# Side-chain replacements in a minibinder against a DUF5655 domain-containing protein

The starting design is a 74-residue minibinder that sets three strands and a loop against a site made mostly of strands on its target, a DUF5655 domain-containing protein. Nothing here has been made or assayed, so all structures and effects on binding are predictions.

Target: MAATAIERIQADDTAREIFEILQGALAQLGGHEIEEKQGSLHVTNGRAFLAIHPRSGAVLLNLVTSEPIVSERIRKTEQVSKNRWHNEIVIRTTAEVDAELAGWLRQAYALTT

Starting binder: MKKVKFWIDYVYDYIDDRFYIQFRTPEGVGLSVEYKPNASKKEVARLRKELLKEIKKYGKENGLELTQEKSKNQ

Predicted structure:
């Protein structure tokens, strides 16, 4: 029986700690919901703006933005439509949930408002 | 007349749960057509033909000579 994304995160001490700090950053954005998908969590405010993927000792985030995020921290960008970009970042420590990431989360959240 | 190369990509946006047939150039994504996850092969083919018709119209309206290339993603 396959574990859910939330179960996989909660079972990994590092991923769990990252996720706890990340939830704090998400709470500062405004109203949102977290939905269990197959193998990931989607964070929504009427529309999904963030996917969270469990990884061993980490979480992988995919942020949806209207322009690509240009940074060494972004391992991959993908234009999925004219004004929608997916941006992947791996978070390996709680310190990496920082002001820069919070700013990118605000950019993604803004697409839902 | 300016020459522009283009190709057609099929893209799934897993976060938005949307499928697209996309007109692409070196400059990025141009025209696109959304289709449903359960669309038949026949429906997808019809939408592709409609997109190509719109691409041809776009080229004519903008004085472009469009040349289709094979997609690197397929």

In the binder's loop, Tyr14 and Ile15 rest on a target patch that includes Ala51, His53, Val64 and His86. Nearby, binder Asp13 forms a salt bridge with target Arg84, and Asp16 with both Arg47 and Arg84. Binder Gln22, Arg24 and Val29 meet the target stretch from Gln79 to Lys82.

## Asp13Asn and Arg24Lys

This variant is far inferior to the starting design by the score, and has no reliably predicted pose. Asn13 removes the charge that paired with target Arg84, while Lys24 removes the guanidinium group from a residue that hydrogen-bonded to the target's Gln79 backbone. Either loss could be responsible.

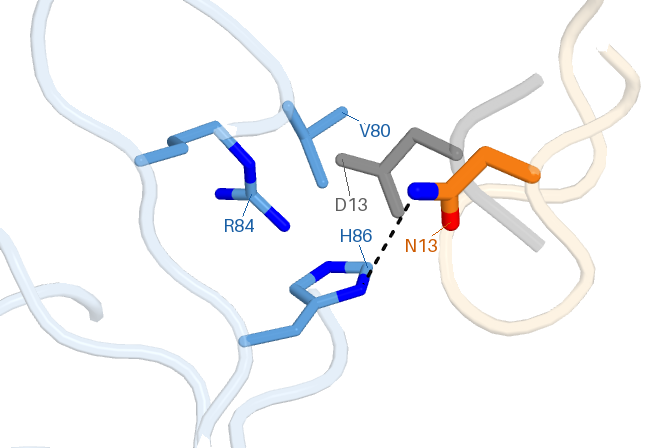
Asp13Asn with target Val80, Arg84 and His86, showing the old side chain in gray, the new one in orange and target residues in blue. Each close-up shows one of several predicted models, with close polar atoms joined by dashes; some don't hold up in repeat predictions, and the text doesn't count them.

## Gly30Ala and Arg48Tyr

Together these replacements give a superior score, and the variant becomes the current lead. Neither position had a steady target contact. Ala30 now grazes target Lys82, and Tyr48, in the binder's helix, still has no partner. Elsewhere, binder Asp13 loses its salt bridge but packs on target His86, and Tyr20 gains contact with Val80. Replacing glycine may steady the third strand, though the contacts offer no clear explanation.

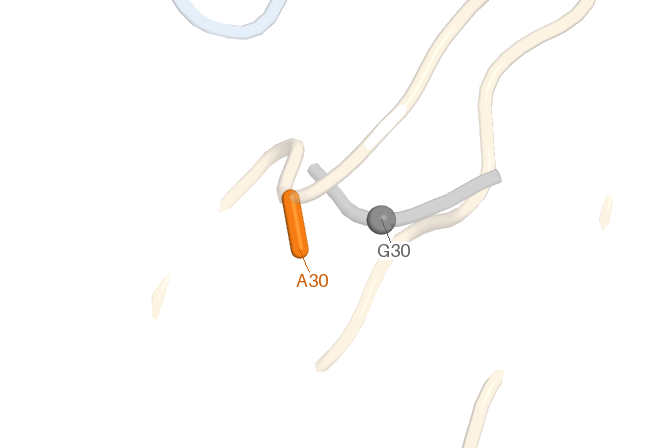
Gly30Ala, with no target residue near enough to draw.

## Arg18Met and Val29Asp

The score puts this pair far below the current lead, with no dependable pose. Met18 removes a positive charge that lay near target Arg47. Asp29 introduces a carboxylate where valine packed against target Gln79 and Ser81 and made a backbone hydrogen bond to Gln79. Partly burying that charge could be costly, but the two effects are not separated.

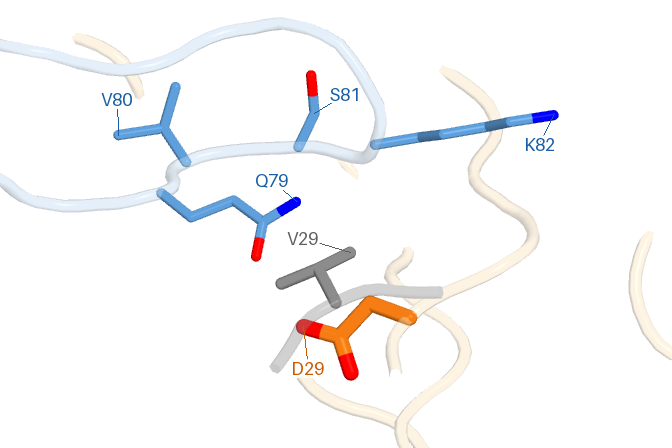
Val29Asp with target Gln79, Val80, Ser81 and Lys82.

## Asp16Ser and Asp17Glu

This combination is superior by the score and takes over as the current lead. Ser16 gives up salt bridges with target Arg47 and Arg84, only brushing them now. Glu17, one methylene longer than the unpartnered aspartate, reaches target Lys37 and forms a new salt bridge. The acidic contact has moved to another part of the site, although either replacement could account for the gain.

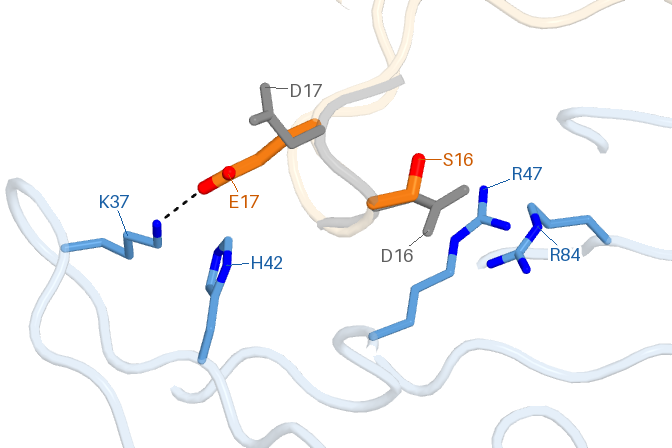
Asp16Ser and Asp17Glu with target Lys37, His42, Arg47 and Arg84.

## Arg24Phe

On its own, this replacement is far inferior by the score, and the binder's placement becomes uncertain. Phenylalanine cannot donate the hydrogen bond that arginine made to the target's Gln79 backbone. Lysine here also belonged to a much poorer variant, so arginine's reach and geometry may matter.

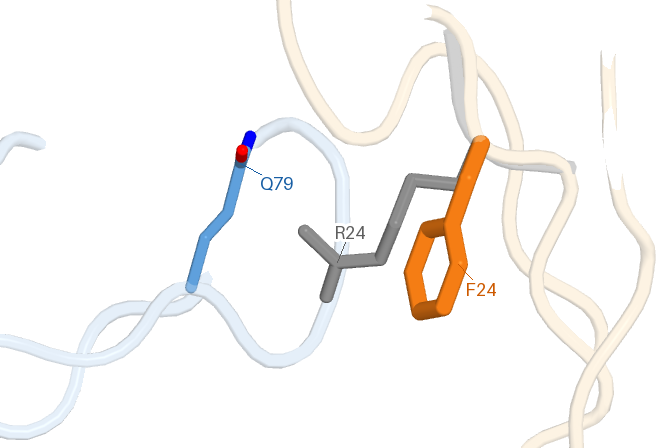
Arg24Phe laid onto the earlier design's pose, beside target Gln79.

## Val29Phe and Glu34Met

A far inferior score follows, and no convincing pose emerges. Phe29 puts a large ring where valine fitted against target Gln79 and Ser81, and Met34 cannot keep glutamate's salt bridge with target Arg47. Crowding and the lost charge are both plausible causes.

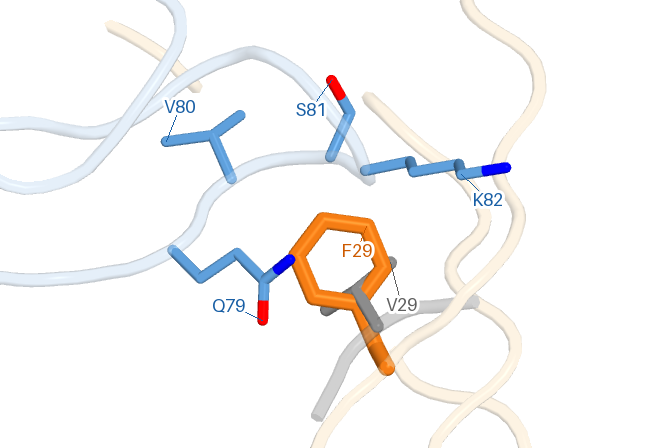
Val29Phe laid onto the earlier design's pose, with target Gln79, Val80, Ser81 and Lys82.

## Tyr14Phe and Glu34Met

By the score, this variant is inferior to the current lead. Phe14 packs on target His53, Asn62 and His86, but without the hydroxyl it loses tyrosine's hydrogen bonds to His53 and Asn62. Met34 has no steady partner, and binder Tyr20 also loses its hydrogen bond to target Arg47. Since a pose survives here with Met34, Phe29 looks like the more disruptive part of the previous pair.

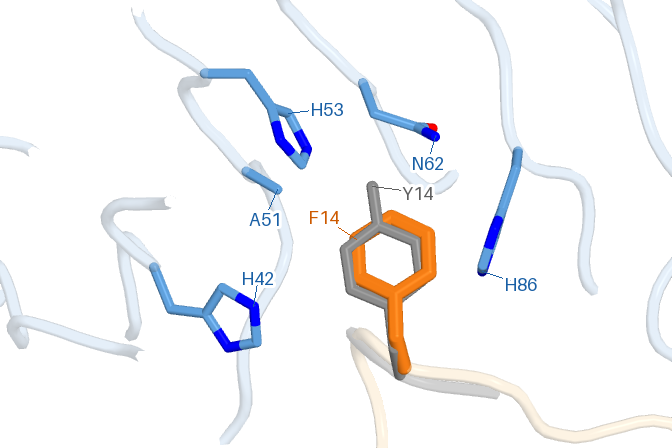
Tyr14Phe with target His42, Ala51, His53, Asn62 and His86.

## Val29Thr

Swapping this one methyl for a hydroxyl leaves the design far inferior by the score. Threonine keeps the backbone hydrogen bond to target Gln79 and the packing on Gln79 and Ser81. Binder Ser32 gains a hydrogen bond to the target's Lys82 backbone, while Tyr20 loses contact with Val80. These small shifts do not explain so large a drop, but the position may need a nonpolar side chain as well as valine's shape.

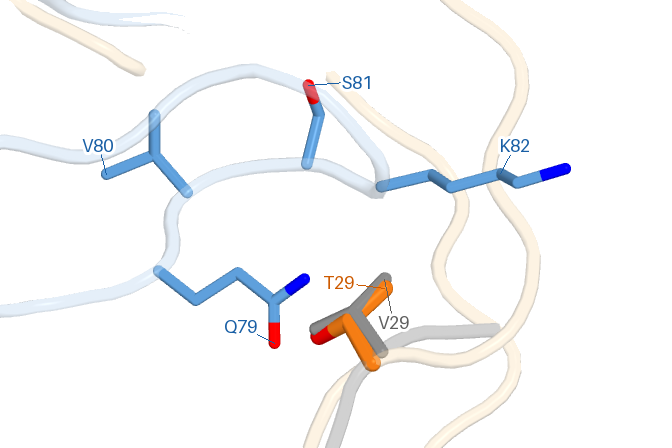
Val29Thr with target Gln79, Val80, Ser81 and Lys82.

## Tyr14Arg and Ile15Leu

This loop variant scores as far inferior to the current lead. Arg14 only skims target His42, abandoning tyrosine's packing and its hydrogen bonds to His53 and Asn62. Leu15 keeps target Ala51, Val64 and His86 and adds His42, but loses Ala48 and Asn62. The patch probably suits the original ring and beta-branched side chain better, though the two replacements cannot be judged separately.

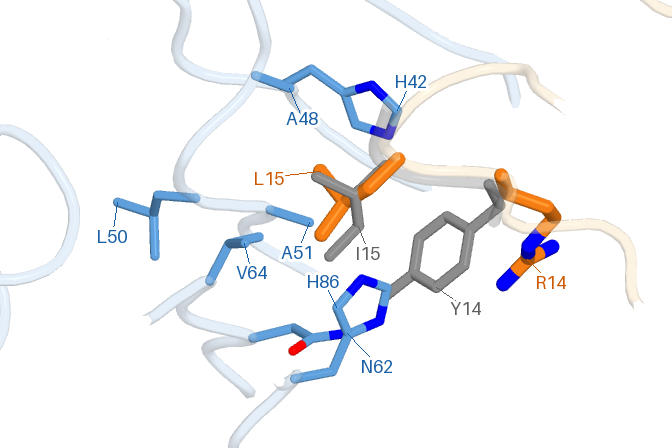
Tyr14Arg and Ile15Leu with target residues including His42, Ala48, Ala51, Asn62, Val64 and His86.

## Arg18Ile

The result is inferior by the score. Isoleucine removes the like charge near target Arg47, which might seem helpful, but makes no steady contact itself. Binder Tyr20 and Glu34 both lose their bonds to Arg47, suggesting that residue 18 influences how these neighbors are arranged.

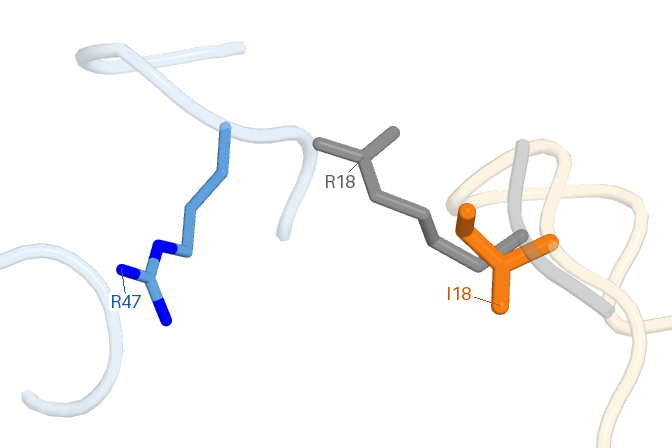
Arg18Ile beside target Arg47.

## Gln22Asn

Shortening this side chain proves superior by the score, and the variant is the new current lead. Asparagine keeps glutamine's hydrogen bond to the target's Val80 backbone. Around it, binder Val11 gains packing on target Val80, Asp13 packs on His86, and Ser16 hydrogen-bonds to Arg84. The shorter amide may let the two surfaces settle closer together.

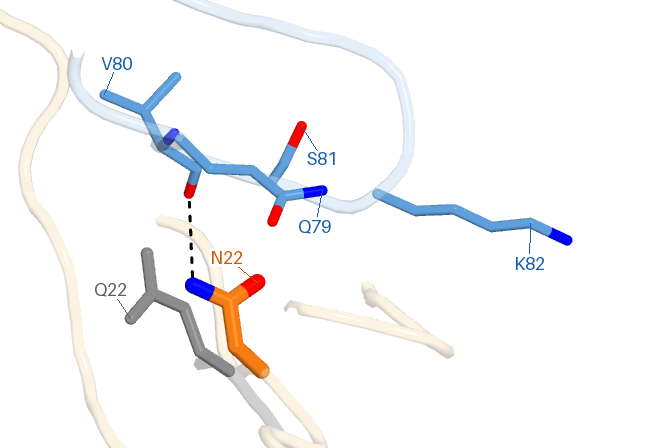
Gln22Asn with target Gln79, Val80, Ser81 and Lys82.

## Leu31Val and Glu34Leu

The score marks this pair as inferior. Val31, like leucine, makes only glancing contact with target Lys82, whereas Leu34 forfeits the salt bridge with Arg47. Binder Asp13 and Ser16 also lose the contacts they had just gained. The missing carboxylate is the likelier cause, since every variant lacking Glu34 has fared worse, although each carried a second replacement.

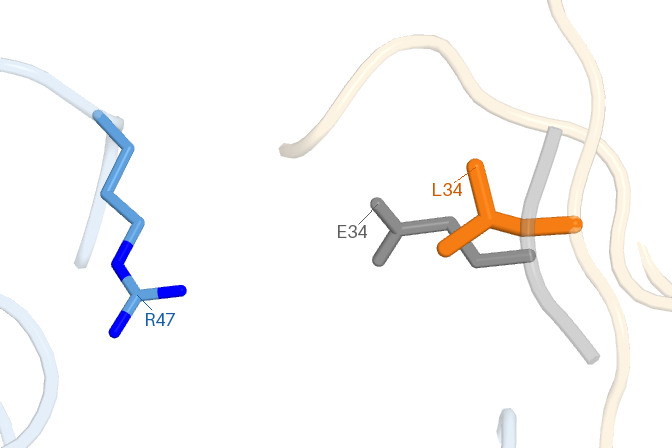
Glu34Leu beside target Arg47.

## Val29Ala and Ser32Arg

This variant is far inferior by the score and lacks a trustworthy pose. Ala29 trims a side chain that packed on target Gln79, Ser81 and Lys82. Arg32 adds bulk and positive charge where serine sat against Ser81 and hydrogen-bonded to the Lys82 backbone. A gap at one position or crowding at the other could unseat the strand.

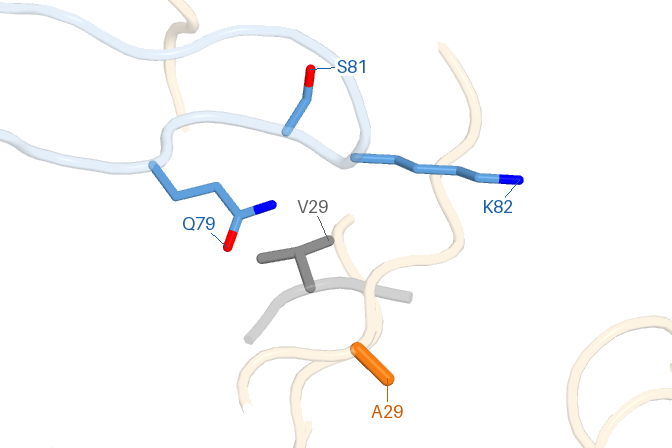
Val29Ala laid onto the earlier design's pose, with target Gln79, Ser81 and Lys82.

## Glu17Pro

The score is essentially unchanged, so the current lead stays. Proline loses the salt bridge with target Lys37, and binder Ser16 switches its hydrogen bond from target Arg84 to Arg47. The Lys37 pairing therefore seems dispensable, or else proline offsets its loss by stiffening the end of the loop.

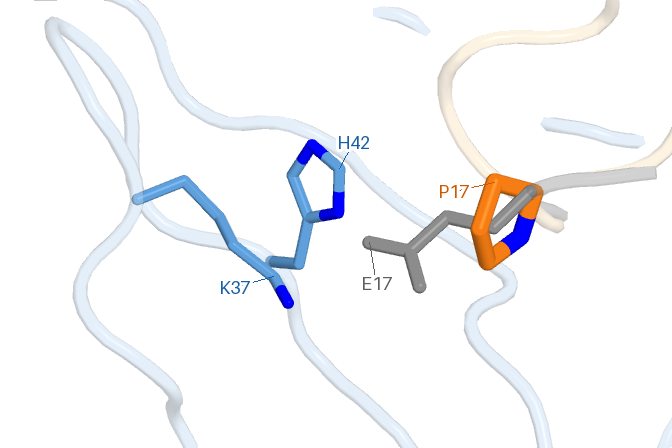
Glu17Pro with target Lys37 and His42.

## Asn22Ala

With alanine here, the design is inferior by the score. The hydrogen bond to the target's Val80 backbone disappears, and binder Ser16 and Tyr20 lose contacts with target Arg84. Asparagine's advantage over glutamine thus appears to depend on keeping the amide while shortening the side chain.

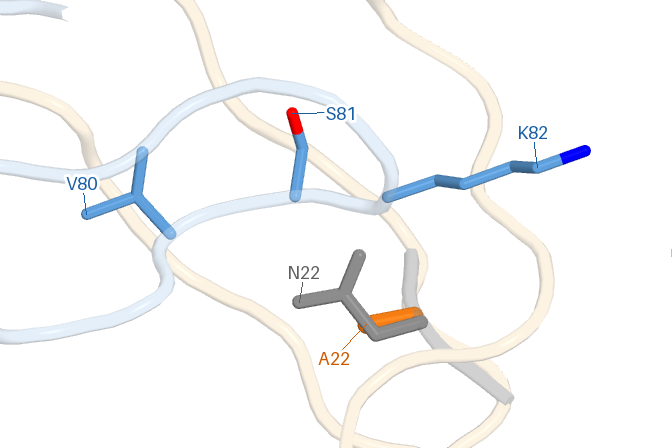
Asn22Ala with target Val80, Ser81 and Lys82.

## Val11Arg and Arg18Gln

These replacements score about level with the current lead and are not carried forward. Arg11 keeps valine's packing on target Val80 and adds a salt bridge with Glu78, while Gln18 removes the like charge near Arg47. However, binder Asp13 stops packing on target His86, and Ser16 loses its bond to Arg84. The gains and losses may cancel.

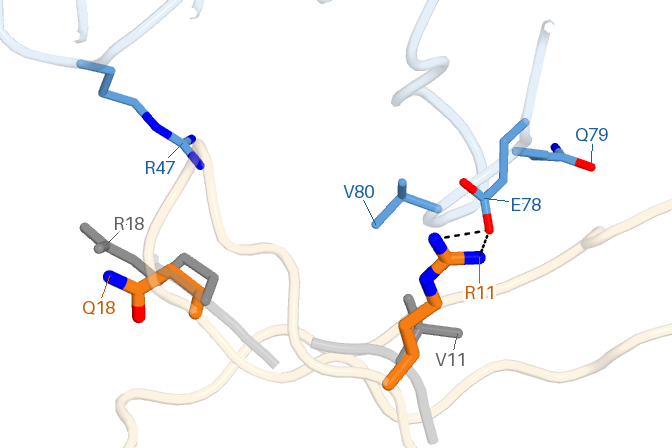
Val11Arg and Arg18Gln with target Arg47, Glu78, Gln79 and Val80.

## Glu17Asp and Val29Thr

Against the current lead, the score is inferior. The shorter Asp17 no longer reaches target Lys37. Thr29 hydrogen-bonds to target Gln79 and touches Lys82, but loses valine's packing on Gln79 and Ser81. Threonine is the stronger suspect, because it did poorly alone and position 17 tolerated proline.

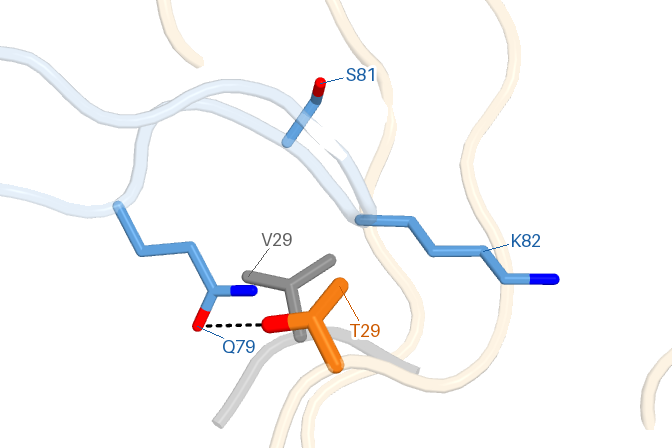
Val29Thr with target Gln79, Ser81 and Lys82.

## What the target wants from a binder

The best design overall carries Asp16Ser, Asp17Glu, Gln22Asn, Gly30Ala and Arg48Tyr. It is far superior to the start by the score, and its interface is predicted with confidence.

Final binder: MKKVKFWIDYVYDYISERFYINFRTPEGVALSVEYKPNASKKEVARLYKELLKEIKKYGKENGLELTQEKSKNQ

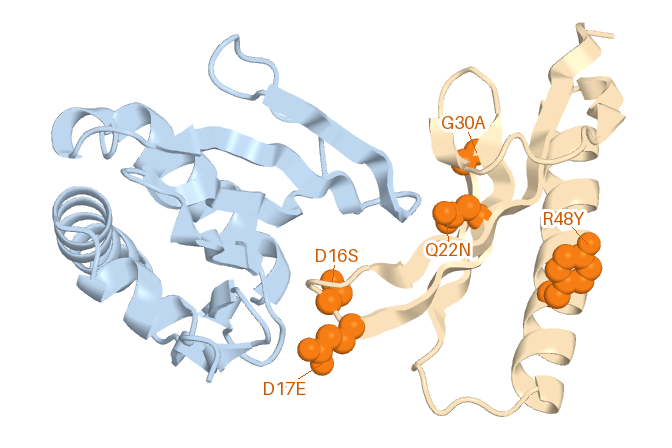
The final complex, with the target in pale blue, the binder in pale orange and the side chains that differ from the start as orange spheres.

Along the target's Gln79 to Lys82 stretch, the predictions favor a short amide at binder position 22, bonded to the Val80 backbone, and valine at 29. Every variant with a smaller, larger, polar or charged residue at 29 fares worse, though only threonine is tried alone. Arg24 also appears worth keeping, even though it is not among the final model's steady contacts.

On the patch around target Ala51, His53 and Asn62, the predictions favor binder Tyr14, with its hydrogen-bonding hydroxyl, next to nonpolar Ile15. Target Arg84 and Arg47 are met by the binder's acidic Asp13 and Glu34, supported by hydrogen bonds from Ser16 and Tyr20. Support for these positions comes from contacts and paired replacements, so it is less direct.

Binder positions 11 and 17 look more tolerant, and an extra salt bridge does not guarantee better predicted binding. The predictions argue against removing the polar groups at 14, 22, 24 and 34, crowding the third strand, or using a hydrophobic residue at 18 just to remove a like charge.